# Binder edits at an aromatic face of a YwqK family antitoxin

A tryptophan stood out on the target, a YwqK family antitoxin from Bacteroidota: several side chains of the starting 80-residue minibinder converged on its rings. Around it lay strands rich in aromatic residues and loops carrying positive charges. Every structure and change in binding described here was computed, and none was measured.

Target sequence: MKRALFLVSFLIIVSPSSWAQIKLLNNGIAEDLTYYENGNIMEKGYFKNGSKAGKWVEYYENQQRKSVKYYNENGEPIGKWTTWYENGQKWNSVSYENGKVEGAWTYWYKNGNKWHQLSYNNGQLQGDWAYWRKSGEKAGRGIYKVDTTKG

Starting binder: MKNYEIIHLFIMIFNQLFNRVEMIPNPEKREKLEKRLEKMFDEFFPWVNNPKLTQQEIADYLEQFSDYVEDFLDELEEDE

Folding the sequences together gives this model.
């Protein structure tokens, strides 16, 4: 088995203003890098056996984070996924367990105040929901119940 | 029922609309249009949050929503 020579890079044009590079690593892992035309990283992540795996990060052209997402080795979403506005404030955040949304899915205004909050259990909307005005005043709230009837 | 992508789509659309309003220099127009967006959201949220809509009802609401957005964008771009 070749070790040092297993690192192979392919340059792929993704669009007129972006480029991608795929590096083959040991253990069936490949690193994916996508670049803006100015050479700054647009997206970085890993594949394992052809599926997304581990931590994936997107950046704005100004190099502030745009999103952070996590995948298990089967390519399913896991962990806390976060997306930001270009000003560095959170836009939304959600958590996954074994590919399904679990817990709160929260959106924020650019000023850092909450906008929406939805609750999930095992991938289904369940529990409290609320939305707020930009001032922070609650504008609506309720409880969403899972449809419990089958057939 | 397992995936309420319509709710998230509406939040994303309103986020873009609020971002456009935030760039308005005139604070009175900015406040007026911000409150209009809040009213639009309140009017459409009950159907967005209703998992039992038929495909025809969804299409009808989407057409109505599209009309509201077009009218809003027309007002947003009015200058004097």
């Amino acid at each position: 088995m070749k070790r040092a020579l297993f690192l192979v890079s392919f340059l792929i044009i993704v669009s007129p203003s972006s480029w991608a590079q795929i590096k083959l690593l040991n253990n069936g892992i490949a690193e994916d890098l996508t670049y803006y035309e100015n050479g700054n990283i647009m997206e970085k992540g890993y594949f394992k056996n052809g599926s997304k795996a581990g931590k994936w990060v997107e950046y704005y052209e100004n190099q502030q984070r745009k999103s952070v997402k996590y995948y298990n080795e089967n390519g399913e979403p896991i962990g806390k996924w976060t997306t930001w506005y270009e000003n560095g404030q959170k836009w939304n955040s959600v958590s996954y367990e074994n590919g399904k949304v679990e817990g709160a899915w929260t959106y924020w205004y650019k000023n850092g105040n909450k906008w929406h909050q939805l609750s999930y259990n095992n991938g289904q909307l369940q529990g409290d929901w609320a939305y707020w005005r930009k001032s922070g005043e609650k504008a609506g709230r309720g409880i969403y119940k899972v449809d419990t009837t089958k057939g | 029922m397992k995936n309420y992508e319509i709710i998230h789509l509406f939040i994303m659309i309103f986020n873009q609309l609020f971002n456009r309003v935030e760039m308005i220099p005139n604070p009175e127009k900015r406040e007026k249009l911000e409150k209009r967006l809040e009213k639009m959201f309140d009017e459409f949220f009950p159907w967005v949050n209703n998992p039992k809509l038929t495909q025809q009802e969804i299409a009808d609401y989407l057409e109505q929503f599209s009309d509201y957005v077009e009218d809003f964008l027309d007002e947003l771009e009015e200058d004097e």

That tryptophan, W115, met the binder's first helix. The second helix covered the target's W129 and Y131 and paired acidic side chains with its R133 and K134.

## I to V at position 11, F to K at 41, F to M at 45

Against the target, these edits made for a far worse predicted binder. The binder's I11 had rested on the target's Y107, W115 and H116, its F41 on H116 and Y131, and its F45 on W129 and Y131. The variant had no reliable pose. Trimming nonpolar surface while adding a charge probably disturbed this aromatic patch, though no single edit could be blamed.

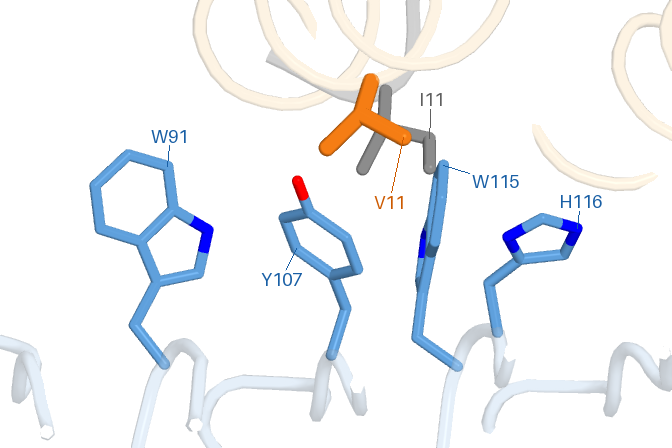
I to V at position 11 near W91, Y107, W115 and H116, with the old side chain gray, the new one orange and target residues blue. Only one of the repeated predictions is pictured each time, with dashes for its possible hydrogen bonds; the description keeps to bonds found in a majority of the models.

## I to A at position 7

Relative to the running best, still the starting design, this edit was predicted to be highly detrimental to binding. I7, in the first helix, had touched the target's L118, and with alanine the binder could not be placed with confidence. The branched side chain may have supplied bulk that helped seat the helix.

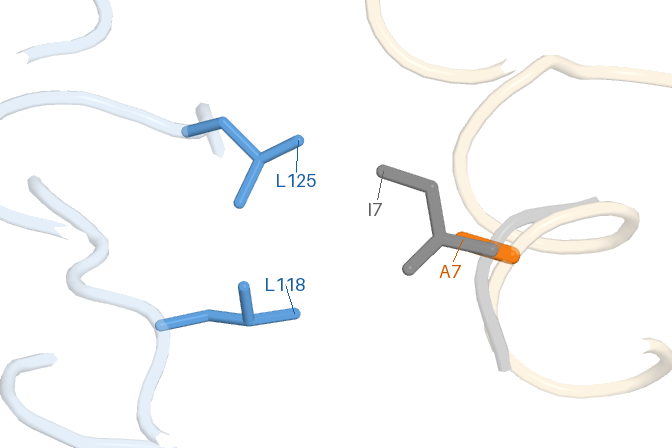
I to A at position 7, overlaid on the earlier pose, near the target's L118 and L125.

## N to Q at position 3, E to D at 38

Under these edits, predicted affinity went up, and the variant became the running best. Neither residue at position 3 held a steady contact. In the second helix, D38 lay against the target's R133 and formed a salt bridge, just as E38 had. The unchanged contacts left the gain unexplained.

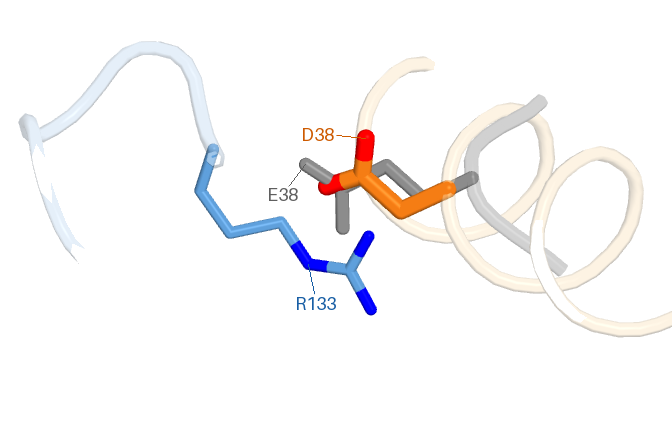
E to D at position 38 beside the target's R133.

## E to D at position 34, N to L at 49

This pair made for a much poorer binder in the prediction and was dropped. The binder's D34 kept the salt bridge to the target's K134 and added packing there. At the end of the second helix, L49 gave up asparagine's hydrogen bond and packing with the target's Y144 and leaned on W129. The binder's Y4 also left L125, and new contacts elsewhere, with Y144 and W115, evidently did not compensate.

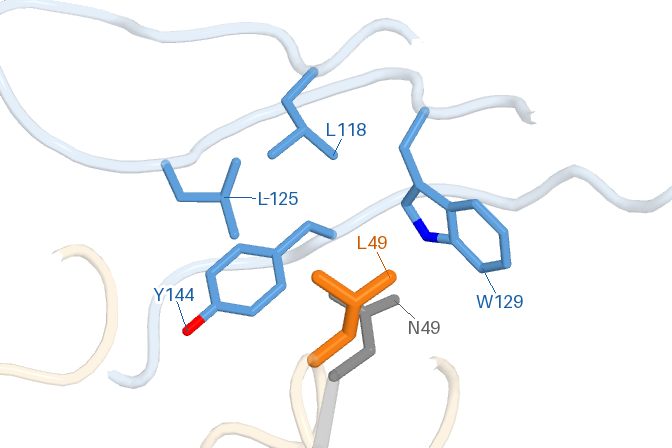
N to L at position 49 among the target's L118, L125, W129 and Y144.

## E to D at position 22, N to L at 49

The combination was likely detrimental to binding, by computation, and the running best stood. In the first helix, D22 switched its salt bridge from the target's K110 to K134. L49 again traded Y144 for W129, and the binder's Y4 again left L125, despite added packing by I11, F18 and E34. Suspicion fell on leucine, the edit shared with the previous variant.

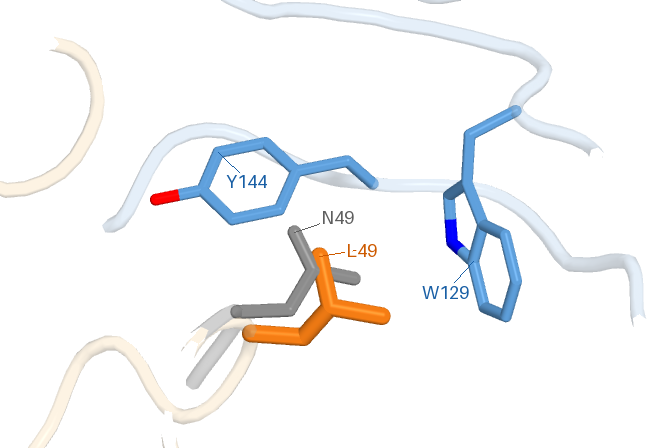
N to L at position 49 with the target's W129 and Y144.

## Y to D at position 4

With this edit, modelled affinity rose, giving a new running best. Near the start of the first helix, Y4 had packed against the target's Y120 and L125. Aspartate kept both contacts and added a hydrogen bond to Y120. A short carboxylate can accept a bond from a tyrosine hydroxyl, which plausibly explained the gain.

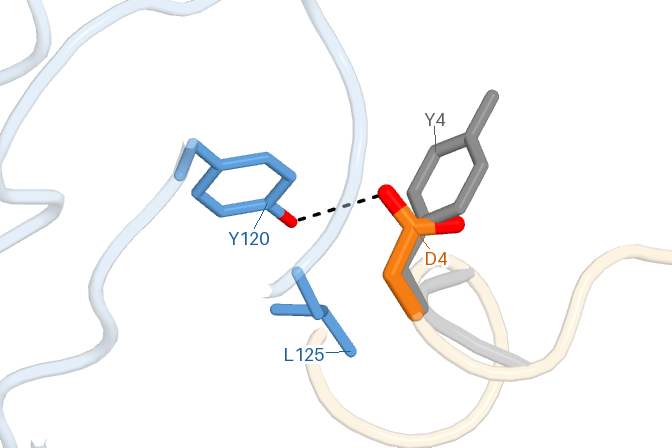
Y to D at position 4 beside the target's Y120 and L125.

## E to D at position 22, E to Q at 34

These edits left an essentially unchanged predicted binder and were not kept. Position 22, now paired with the target's K134, held that salt bridge as aspartate, while neutral Q34 replaced its own with a hydrogen bond. The binder's N19 lost a hydrogen bond to K110, and D38 its salt bridge to R133. This charged edge appeared to tolerate some rearrangement.

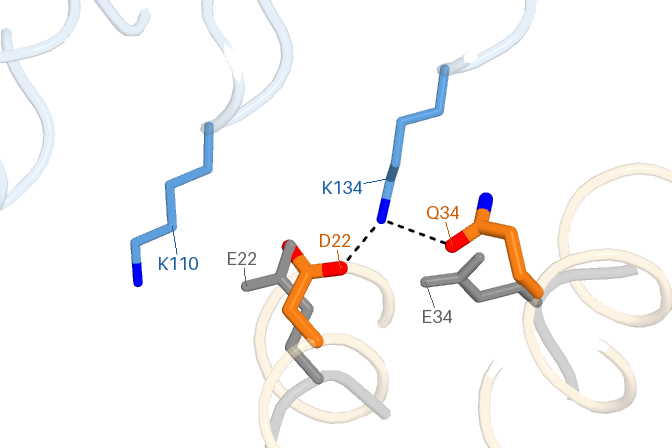
E to D at position 22 and E to Q at 34 near the target's K110 and K134.

## N to L at position 49

Alone, this edit was predicted to harm binding relative to the running best, and it was set aside. Leucine, whose side chain cannot form hydrogen bonds, again abandoned the target's Y144 for W129. The binder's P51 moved against Y144, and D4 lost its packing on Y120. In these surroundings, the new nonpolar contacts apparently failed to repay the lost bond.

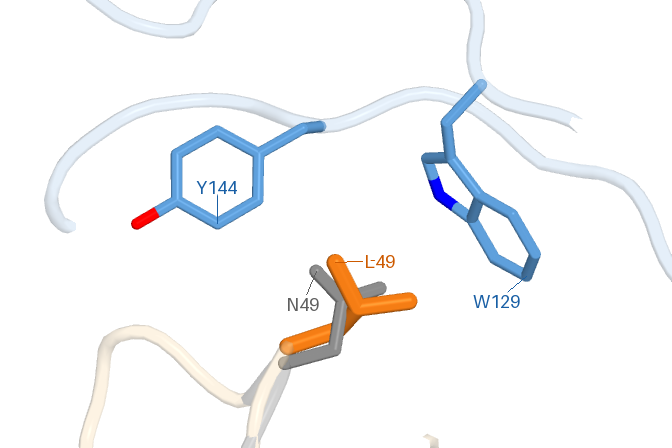
N to L at position 49 alongside the target's W129 and Y144.

## M to Y at position 12

Under this edit, computed affinity held about steady, and methionine stayed. M12, in the first helix, had packed against the target's W91, whereas the stiffer tyrosine only grazed it. That contact probably contributed little.

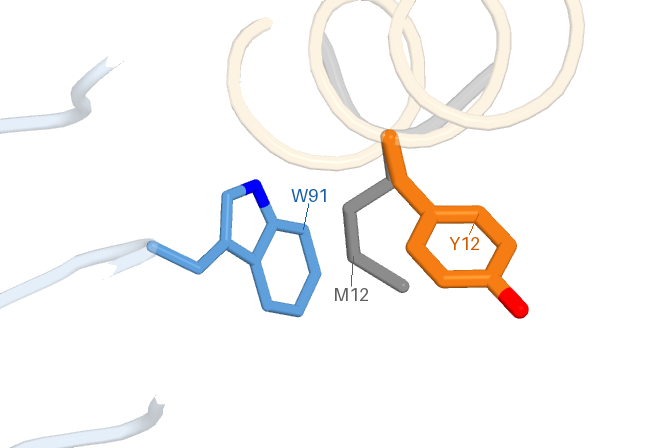
M to Y at position 12 next to the target's W91.

## H to E at position 8, E to R at 22, F to Y at 45

Together these made for a far weaker predicted binder, with no dependable pose, and were discarded. The binder's H8 had packed on the target's W105 and Y107 and hydrogen-bonded to Y107 and Y120, a double role that glutamate would struggle to fill. R22 put a positive charge where an acid had met K134, and Y45 added a hydroxyl to a ring that had lain against W129 and Y131. Any of these could have contributed.

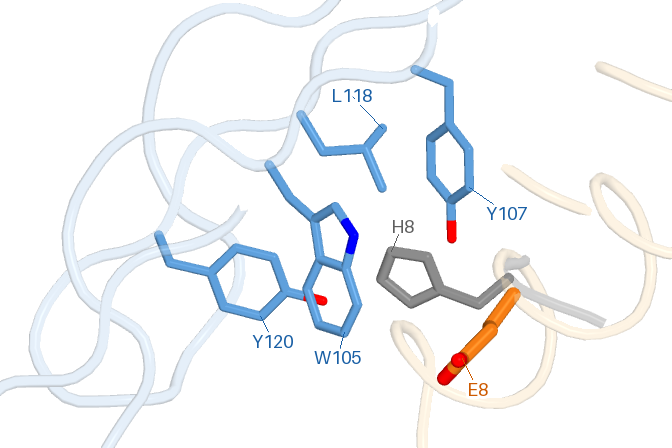
H to E at position 8, overlaid on the earlier pose, among the target's W105, Y107, L118 and Y120.

## E to D at position 22, F to H at 41

This pair was expected to benefit binding and became the running best. The binder's D22 kept its salt bridge to the target's K134, against which E34 now packed too. In the second helix, H41 preserved phenylalanine's packing on Y131 and hydrogen-bonded to H116, which phenylalanine had only touched. A ring with polar nitrogens seemed suited to that spot, although the edit was never isolated.

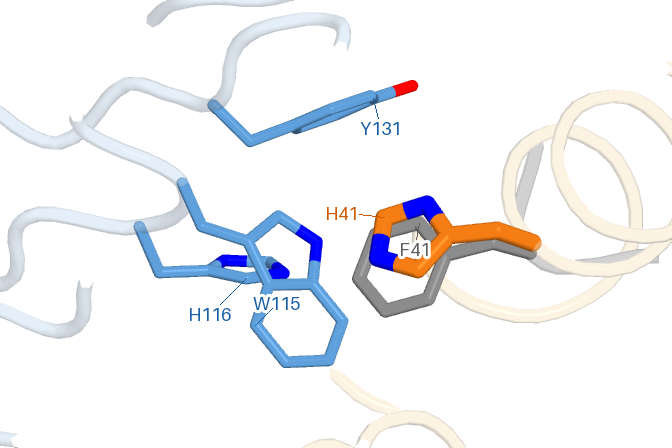
F to H at position 41 with the target's W115, H116 and Y131.

## M to Y at position 12, N to D at 26

With these edits, predicted affinity hardly moved, and neither was retained. The binder's Y12 again only brushed the target's W91. Position 26, in a binder loop, made no lasting contact as either residue, consistent with the neutral result.

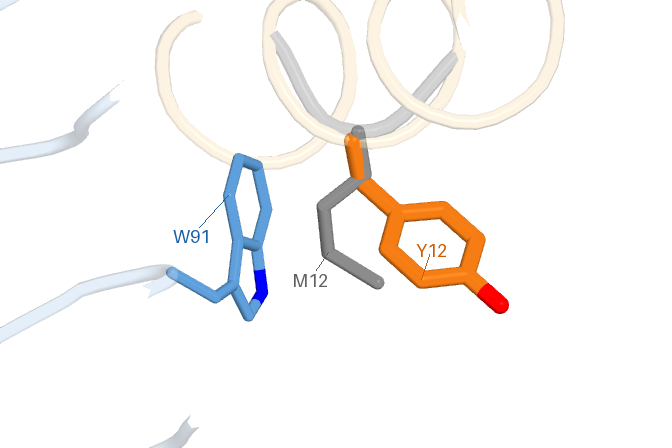
M to Y at position 12 near the target's W91.

## D to E at position 4, N to Y at 15

The two edits made for a worse modelled binder and were dropped. The longer E4 stayed on the target's L125 but lost its hydrogen bond and packing with Y120. In the first helix, Y15 packed on the target's Y85, W91 and W115 as asparagine had, but without the hydrogen bond to Y85. Both sites probably preferred a short polar group, though their effects could not be separated.

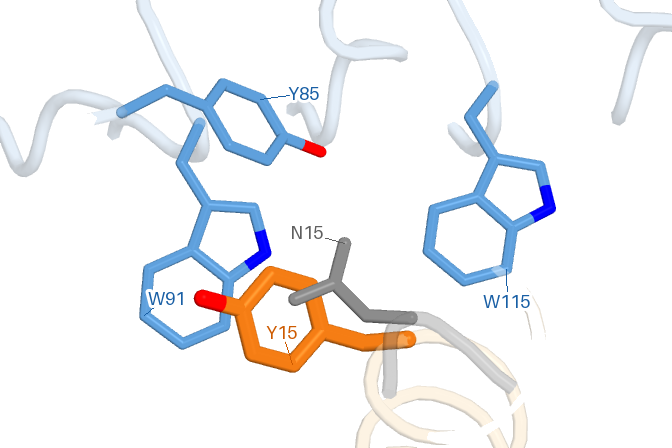
N to Y at position 15 among the target's Y85, W91 and W115.

## N to A at position 19, D to P at 42

Relative to the running best, this pair was predicted to be detrimental and was not adopted. The binder's A19 lost only faint contacts with the target's Y85 and K110. P42 merely rested on Y131, where aspartate had hydrogen-bonded to it and formed a salt bridge with R133. Proline may also have strained the second helix. New hydrogen bonds from the binder's D38 and H41 apparently did not offset the losses.

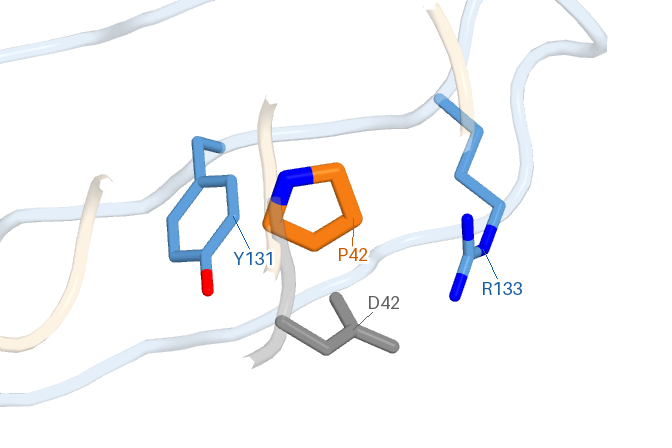
D to P at position 42 beside the target's Y131 and R133.

## F to M at position 45, N to L at 49, D to A at 79

Under these edits, predicted affinity increased, and all were carried forward. The binder's M45 kept phenylalanine's contacts with the target's H116 and Y131 but released W129, which L49 took up on leaving Y144. H41 gained packing on W115 and H116 and a hydrogen bond to W115, while D4 and I7 lost packing on Y120 and L118, respectively. Position 79, in the third helix, had no steady contact before or after.

Every earlier leucine variant had retained F45, so methionine may have made room for L49 at W129. This remained an inference, since other positions had also changed.

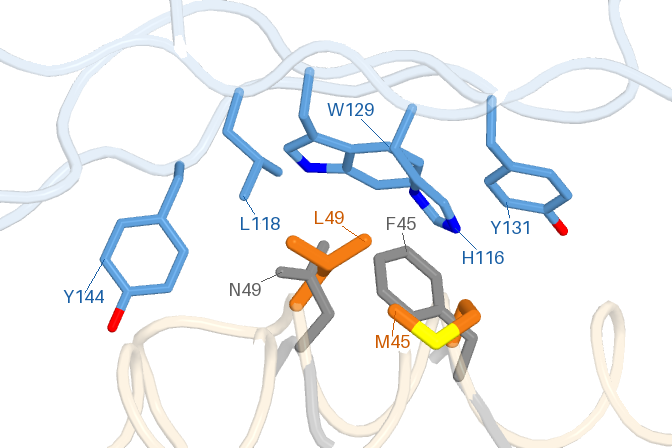
F to M at position 45 and N to L at 49 with the target's H116, L118, W129, Y131 and Y144.

## D to S at position 38

Against the target, this edit made for a poorer predicted binder, and aspartate stayed. Serine scarcely reached the target's R133, losing both packing and the salt bridge. The binder's F18 also left Y109 and M45 left Y131, although I7 regained L118. Since an earlier variant had tolerated losing that salt bridge, the accompanying loss of packing probably mattered too.

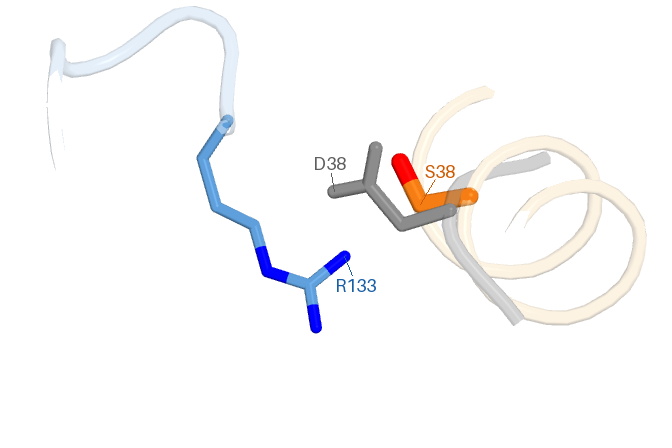
D to S at position 38 next to the target's R133.

## What the target wanted from a binder

The best design overall was the variant that introduced M45, L49 and A79, and it also carried Q3, D4, D22, D38 and H41. It had a confidently modelled interface and was predicted to bind far better than the start.

Final binder: MKQDEIIHLFIMIFNQLFNRVDMIPNPEKREKLEKRLDKMHDEFMPWVLNPKLTQQEIADYLEQFSDYVEDFLDELEEAE

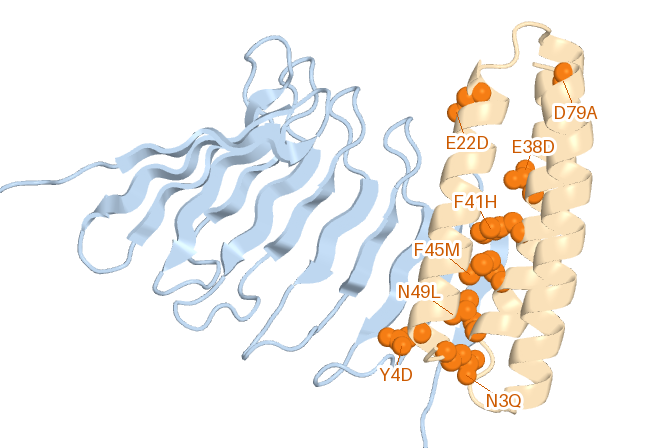
The final complex, with the target pale blue, the binder pale orange and side chains that differ from the start as orange spheres.

The predictions favored a nonpolar core, with the binder's I11, F14 and F18 around the target's W115 and isoleucine retained at position 7. Beside it they favored side chains that could both pack and hydrogen-bond: the binder's D4 toward Y120, H8 toward Y107 and Y120, N15 toward Y85, and H41 toward W115 and H116. Acids at binder positions 22, 34, 38 and 42 matched the target's R133 and K134, although glutamine was tolerated at 34. L49 covered the target's W129 but was favored only in the variant with M45, and the binder's Q3 and P51 ended up attending to Y144.

The predictions argued against alanine at binder position 7, serine at 38, and leucine at 49 alongside F45. Positive charges at 22 or 41, glutamate at 4 or 8, tyrosine at 15 and proline at 42 also warranted caution, though each appeared only together with other edits.